# Nanobody variants against an EthD domain-containing protein

Target, an EthD domain-containing protein: MSIKTILGYDIVPGVSEEEYEAWLFDVHAPDLLANPHLDKIVFNKVLRPVTQASGGTADVPEGLTFYRIAEMYYADEEAYQRYLAWFDENPLPKDRGPGGRTAFRFYLVTESTTVTR

Starting nanobody, numbered sequentially along the chain: QVQLQESGGGLVQAGGSLRLSCTTSGFPIDMYAMSWFRQAPGEEREFVGAIDGPGIMRDYADSVEGRFTISRDNAKNTFYLQMNSLKTEDTAVYYCARARDLITLSPREEEYYVWGQGTQVTVSS

Backbone model:
Amino acid sequence: MSIKTILGYDIVPGVSEEEYEAWLFDVHAPDLLANPHLDKIVFNKVLRPVTQASGGTADVPEGLTFYRIAEMYYADEEAYQRYLAWFDENPLPKDRGPGGRTAFRFYLVTESTTVTR
Amino acid sequence: QVQLQESGGGLVQAGGSLRLSCTTSGFPIDMYAMSWFRQAPGEEREFVGAIDGPGIMRDYADSVEGRFTISRDNAKNTFYLQMNSLKTEDTAVYYCARARDLITLSPREEEYYVWGQGTQVTVSS
Repeated sequence: MSIKTILGYDIVPGVSEEEYEAWLFDVHAPDLLANPHLDKIVFNKVLRPVTQASGGTADVPEGLTFYRIAEMYYADEEAYQRYLAWFDENPLPKDRGPGGRTAFRFYLVTESTTVTR
Repeated sequence: QVQLQESGGGLVQAGGSLRLSCTTSGFPIDMYAMSWFRQAPGEEREFVGAIDGPGIMRDYADSVEGRFTISRDNAKNTFYLQMNSLKTEDTAVYYCARARDLITLSPREEEYYVWGQGTQVTVSS
């Protein structure tokens, strides 16, 4: 059974979108992908929640206003455990990480079932 | 209920080693950043080091970097501080603390609200 972590987040106030995106794609994502047990990361920019918006307005529920959803893919539970162990042996210093940049809204470890044509 | 309890302190000669443990209950240890602090008599609490919830990031105070190592065992809900090459200035009460989120490795004691009771480490010359 494949494992996926799904993370919703905002940019910390005081960090510009340009600064955040540069860090995210030039520093953080490559650092994470150096771990051979992580298959891929997908960053999803939220375009809009699906609401009934007639006449030009829709109330967005408080829990649905965030910057992005990220998905991190692992082949199975064993790969996820090896991913964790790899960082135990190869930890990153905090100044390269999300502290001071990312405000997580949720962080979920999920088991995925895929249906294709 | 949330609880942190330190153990493993004691008396050791300079140059020696100790391993401190922080046993936790009431929360998943991998969902919070965790820190070690220490306090010598008459001093404010001093940051020693931290690990983030996912176990990716570590940070250490300059005074202990290269000598102290943070690790943990999620299955045992236990957080460790391995102290090597101990010096007399490492003498202090050592505390573990839980951050309020997954990733913040703050060196500021006022950002922590969940603390252990502390364990004494005494390094003799």

All structures and all gains or losses in binding below are computed, and none has been checked by measurement.

## Design 1: I56W

Relative to the starting nanobody, I56W makes the predicted interaction with the target much stronger. Ile56, in the binder's CDR2, rests against target Leu32, Phe87 and Leu92 and shares a backbone hydrogen bond with Leu92. Tryptophan keeps all of that, also reaches target His28, Met72, Pro98 and Phe104, and hydrogen-bonds to Tyr83.

The indole probably fills a largely hydrophobic pocket that isoleucine only partly occupies. This design becomes the template, the best so far, on which further mutations are made.

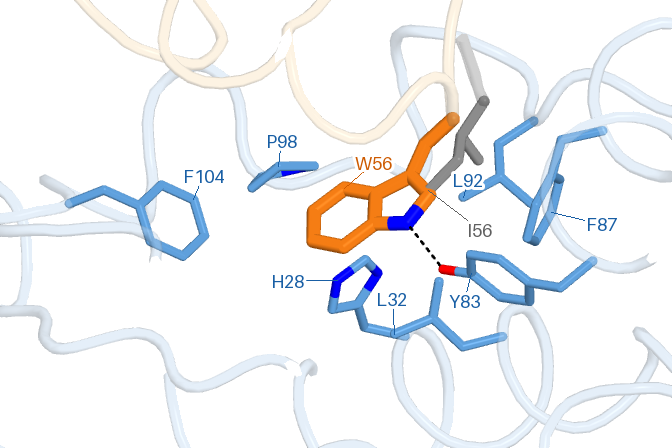
I56W among target His28, Leu32, Tyr83, Phe87 and Leu92, with the old side chain in gray, the new one in orange and target residues in blue. Each close-up shows one of several predicted models, with close polar atoms joined by dashes; the description keeps to bonds found in a majority of the models.

## Design 2: M57V and R100K

With M57V and R100K, the binder is predicted to hold the target more tightly. In CDR2, Met57 touches target Lys94 and Pro98, whereas valine touches only Lys94. Binder Leu105 also stops leaning on that lysine. Position 100, in CDR3, has no lasting target contact as arginine or lysine.

These contacts don't explain the gain, and neither mutation can be credited alone. Both go into the template.

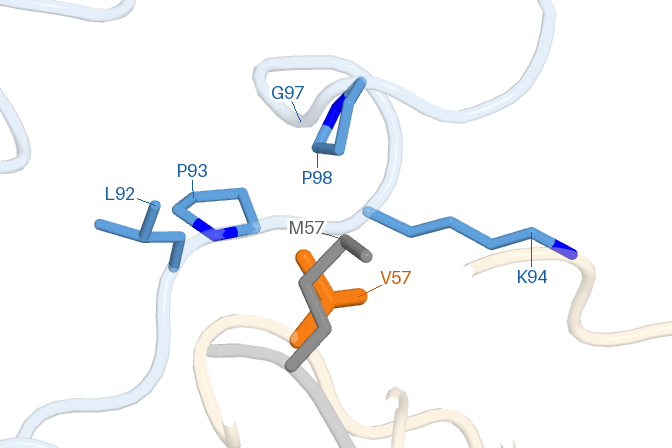
M57V beside target Leu92, Lys94 and Pro98.

## Design 3: L105W

Predicted binding after L105W is worse than that of the template. Neither leucine nor tryptophan steadily engages the target from this CDR3 position. New contacts appear in CDR1, where Asp30 meets target Tyr80 and Leu84, and Met31 meets target Tyr107. The bulky ring may shift how the binder sits, but the cause of the loss is unclear. Leu105 stays.

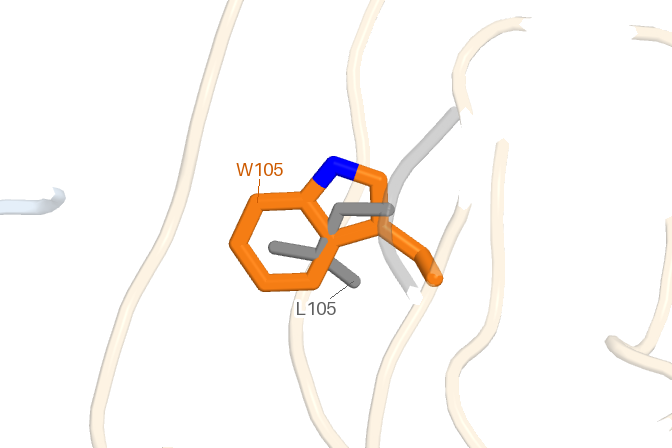
L105W, with no target residue near enough to be drawn.

## Design 4: V57S

V57S gives a worse binder in the prediction. Valine lies against target Lys94, and serine trades that contact for a hydrogen bond to the backbone of target Leu92. A hydroxyl must shed water to form such a bond, so it may not repay the lost nonpolar contact. The template keeps Val57.

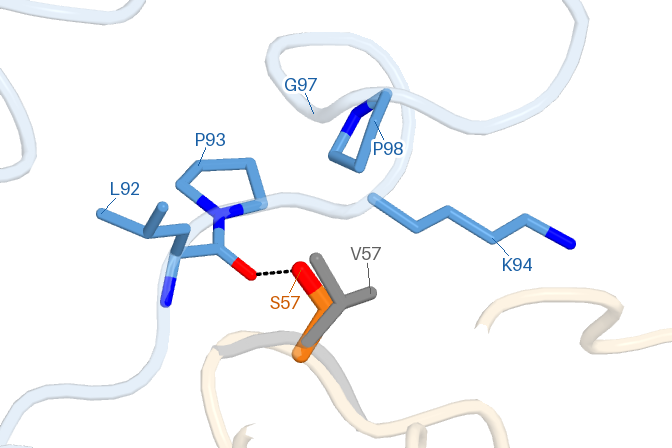
V57S next to target Leu92, Pro93 and Lys94.

## Design 5: D59E

D59E appears to have essentially no effect on modelled binding. In CDR2, aspartate and glutamate both sit against target Lys94 and form a salt bridge with it. The flexible lysine can presumably follow a carboxylate placed one methylene farther out. Asp59 is retained.

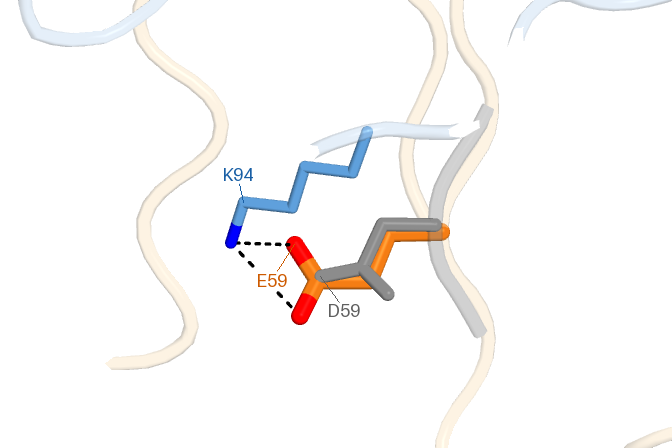
D59E with target Lys94.

## Design 6: P54L and I103L

For the variant with P54L and I103L, predicted affinity falls sharply relative to the template. Pro54 in CDR2 only grazes target Leu84 and Tyr107, while leucine there contacts target Phe104. In CDR3, Leu103 keeps isoleucine's contacts with target Pro98 and Phe104 and adds Thr102. Meanwhile, binder Trp56 loses touch with target Phe104.

Crowding around that ring or the loss of proline's rigidity could be responsible, but the two mutations can't be separated here. Neither is kept.

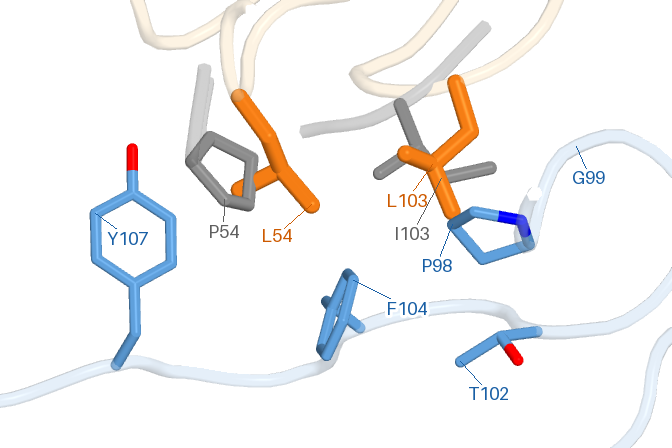
P54L and I103L around target Pro98, Thr102, Phe104 and Tyr107.

## Design 7: D30I and L102Y

Relative to the template, D30I and L102Y make the computed interaction much weaker. Position 30 in CDR1 stays peripheral: aspartate brushes target Tyr80, Tyr107 and Val109, and isoleucine brushes Tyr80 and Leu84. In CDR3, Tyr102 meets target Phe104 and Tyr107 just as leucine does, but binder Trp56 loses its contact with target Met72.

The larger tyrosine may nudge the binder out of position, though replacing a charge with a greasy side chain could also matter. Both mutations are dropped.

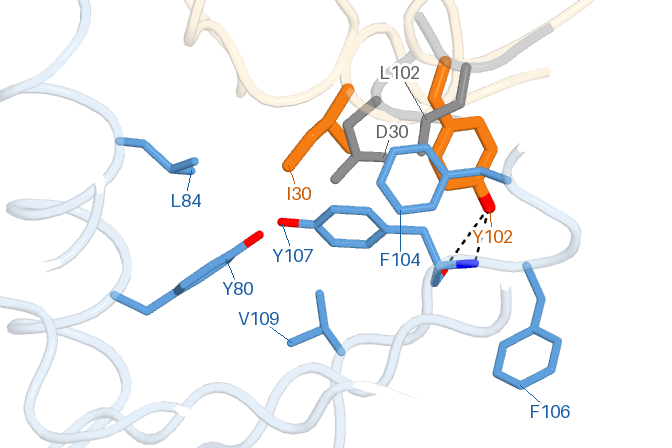
D30I and L102Y near target Tyr80, Leu84, Phe104 and Tyr107.

## Design 8: I103W

With I103W, the binder is expected to bind far less tightly. Isoleucine fits against target Pro98 and Phe104. The tryptophan variant can't be placed reliably on the target, so its contacts are unknown. The indole may simply be too large for this spot, and Ile103 stays.

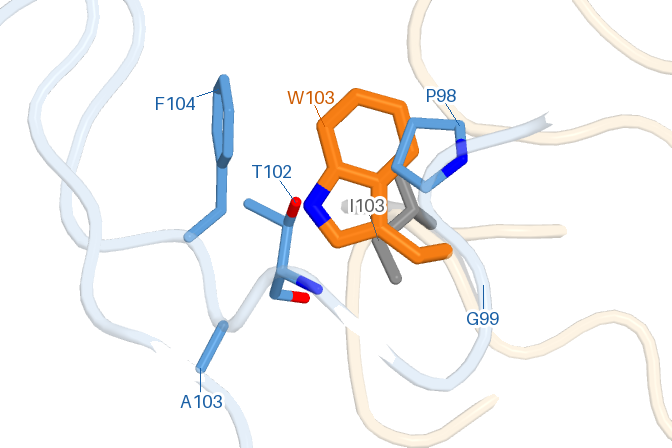
I103W with target Pro98, Gly99, Thr102 and Phe104.

## Design 9: R58G

Modelled binding after R58G is worse than that of the template. Arg58 in CDR2 forms a salt bridge with target Asp88 and lies against Pro91. Glycine loses both and gains a backbone hydrogen bond with target Leu92, while binder Trp56 stops packing against that leucine.

Binder Pro54, Ser71 and Leu105 pick up contacts with target Tyr107, Asp88 and Lys94, respectively. These apparently don't make up for the missing charge pair and a likely floppier loop, so Arg58 remains.

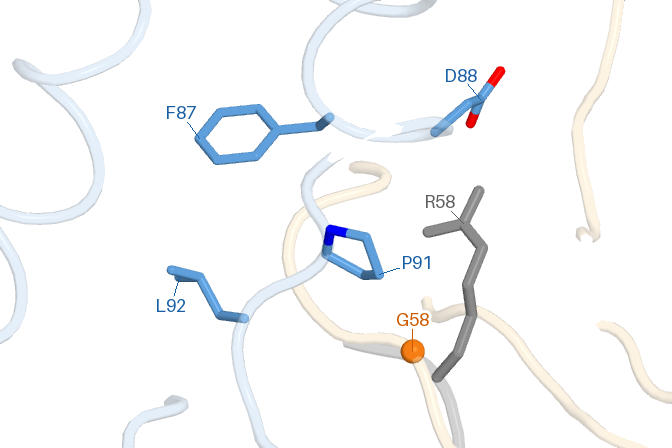
R58G beside target Phe87, Asp88, Pro91 and Leu92.

## Design 10: R58Y

R58Y yields a much worse predicted binder. Tyrosine contacts target Phe87, Asp88 and Pro91 and hydrogen-bonds to Asp88, and the backbone of binder Leu105 gains a hydrogen bond to target Lys94. Arginine's salt bridge is gone, however.

Together with the glycine result, this suggests that the positive charge matters, and a rigid ring may carry an extra steric cost. The template is unchanged.

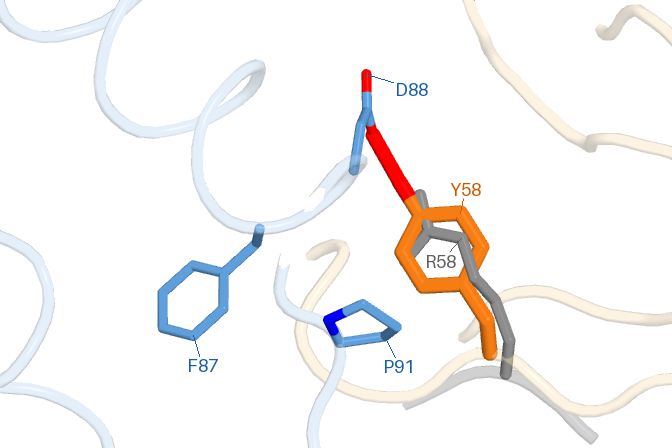
R58Y facing target Phe87, Asp88 and Pro91.

## Design 11: L105M

L105M appears to leave computed binding about where it is. Like leucine in the template, methionine makes no persistent target contact. A flexible side chain of similar size seems to be tolerated where tryptophan is not. Leu105 is kept.

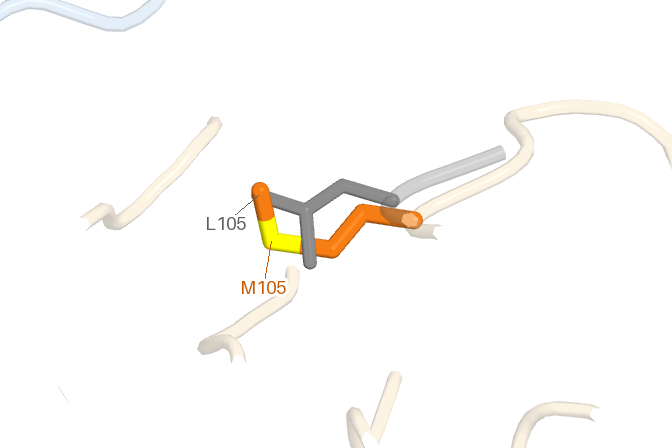
L105M, without any target residue close enough to show.

## Design 12: D59G

For the D59G variant, predicted affinity falls far below the template's. Glycine gives up both the salt bridge and the packing with target Lys94 and finds no steady replacement. Since glutamate is tolerated, the carboxylate is probably what counts, although added backbone flexibility may contribute. Asp59 stays.

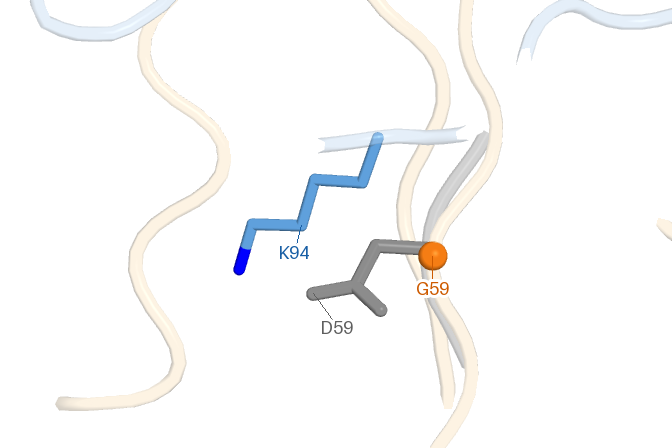
D59G opposite target Lys94.

## Design 13: L102F

Relative to the template, L102F makes the modelled interaction much weaker. Leucine and phenylalanine both touch target Phe104 and Tyr107, so the contacts alone don't explain the drop.

A flat ring probably fits this aromatic patch less well than a compact branched chain, which would also be consistent with the tyrosine in design 7. The template keeps Leu102.

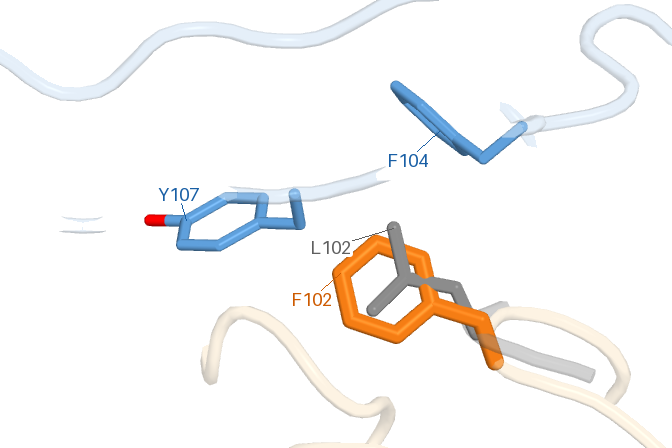
L102F against target Phe104 and Tyr107.

## Design 14: I103M

With I103M, the binder is predicted to bind much less tightly. Methionine reaches the same target residues as isoleucine, Pro98 and Phe104, leaving no obvious lost contact to blame.

Leucine, tryptophan and methionine all lack isoleucine's beta branch, so its shape and limited flexibility may be what suits this surface. Ile103 is retained.

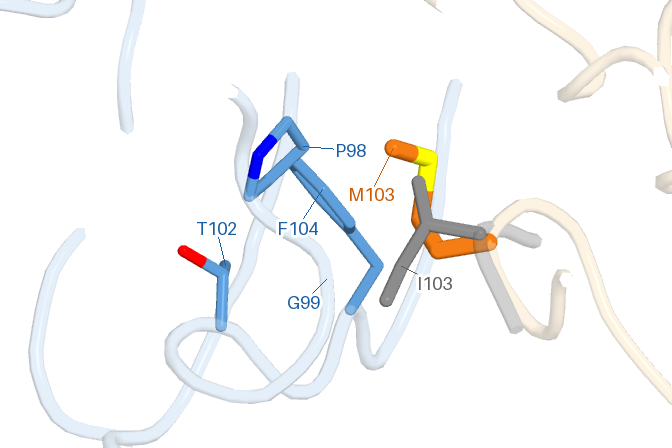
I103M near target Pro98, Gly99, Thr102 and Phe104.

## Design 15: W56P

Predicted binding after W56P is better than that of the template. Proline gives up tryptophan's contacts with target His28, Met72, Tyr83, Pro98 and Phe104. It keeps Leu32, Phe87 and Leu92, including the backbone hydrogen bond. Nearby, binder Arg58 gains backbone hydrogen bonds with target Leu92 and Lys94, and binder Pro54 settles against target Tyr107.

Proline has the same partners as the original isoleucine, so its advantage may lie in holding CDR2 in a shape that pairs with the target's backbone. Filling the pocket and stiffening the loop would then be alternative ways to gain here. W56P is carried forward.

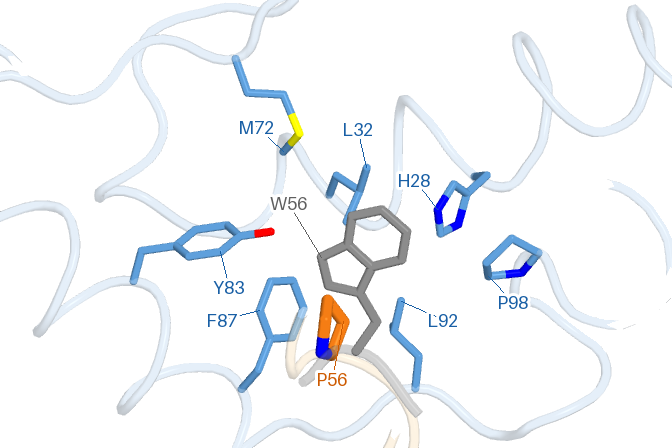
W56P among target Leu32, Met72, Tyr83, Phe87 and Leu92.

## The resulting nanobody: I56P, M57V and R100K

Design 15 is the best of the series and is predicted to bind far better than the starting nanobody, with a confidently modelled interface.

Its sequence: QVQLQESGGGLVQAGGSLRLSCTTSGFPIDMYAMSWFRQAPGEEREFVGAIDGPGPVRDYADSVEGRFTISRDNAKNTFYLQMNSLKTEDTAVYYCARAKDLITLSPREEEYYVWGQGTQVTVSS

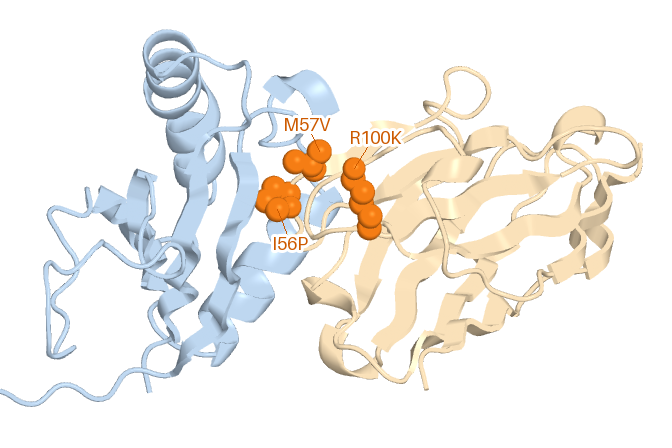
The whole complex, with the target in pale blue, the binder in pale orange and the side chains of I56P, M57V and R100K as orange spheres.

## What this target wants from a binder

The predictions favor a CDR2 that pairs its backbone with target Leu92 and Lys94. At binder position 56, proline does best against target Leu32, Phe87 and Leu92, followed by pocket-filling tryptophan. At 57, nonpolar valine is preferred to serine. Charges should be complementary: arginine at 58 for target Asp88, and aspartate or glutamate at 59 for target Lys94.

In CDR3, they favor branched aliphatic side chains, with Leu102 against target Phe104 and Tyr107, and Ile103 against target Pro98 and Phe104. Binder position 105 accepts leucine or methionine. Binder Pro54 is safest left alone, although its replacement is only tested together with I103L.

The predictions argue against removing the binder's charge at 58 or 59, placing an aromatic ring at 102, replacing Ile103, or putting tryptophan at 105, even when the change preserves or adds contacts.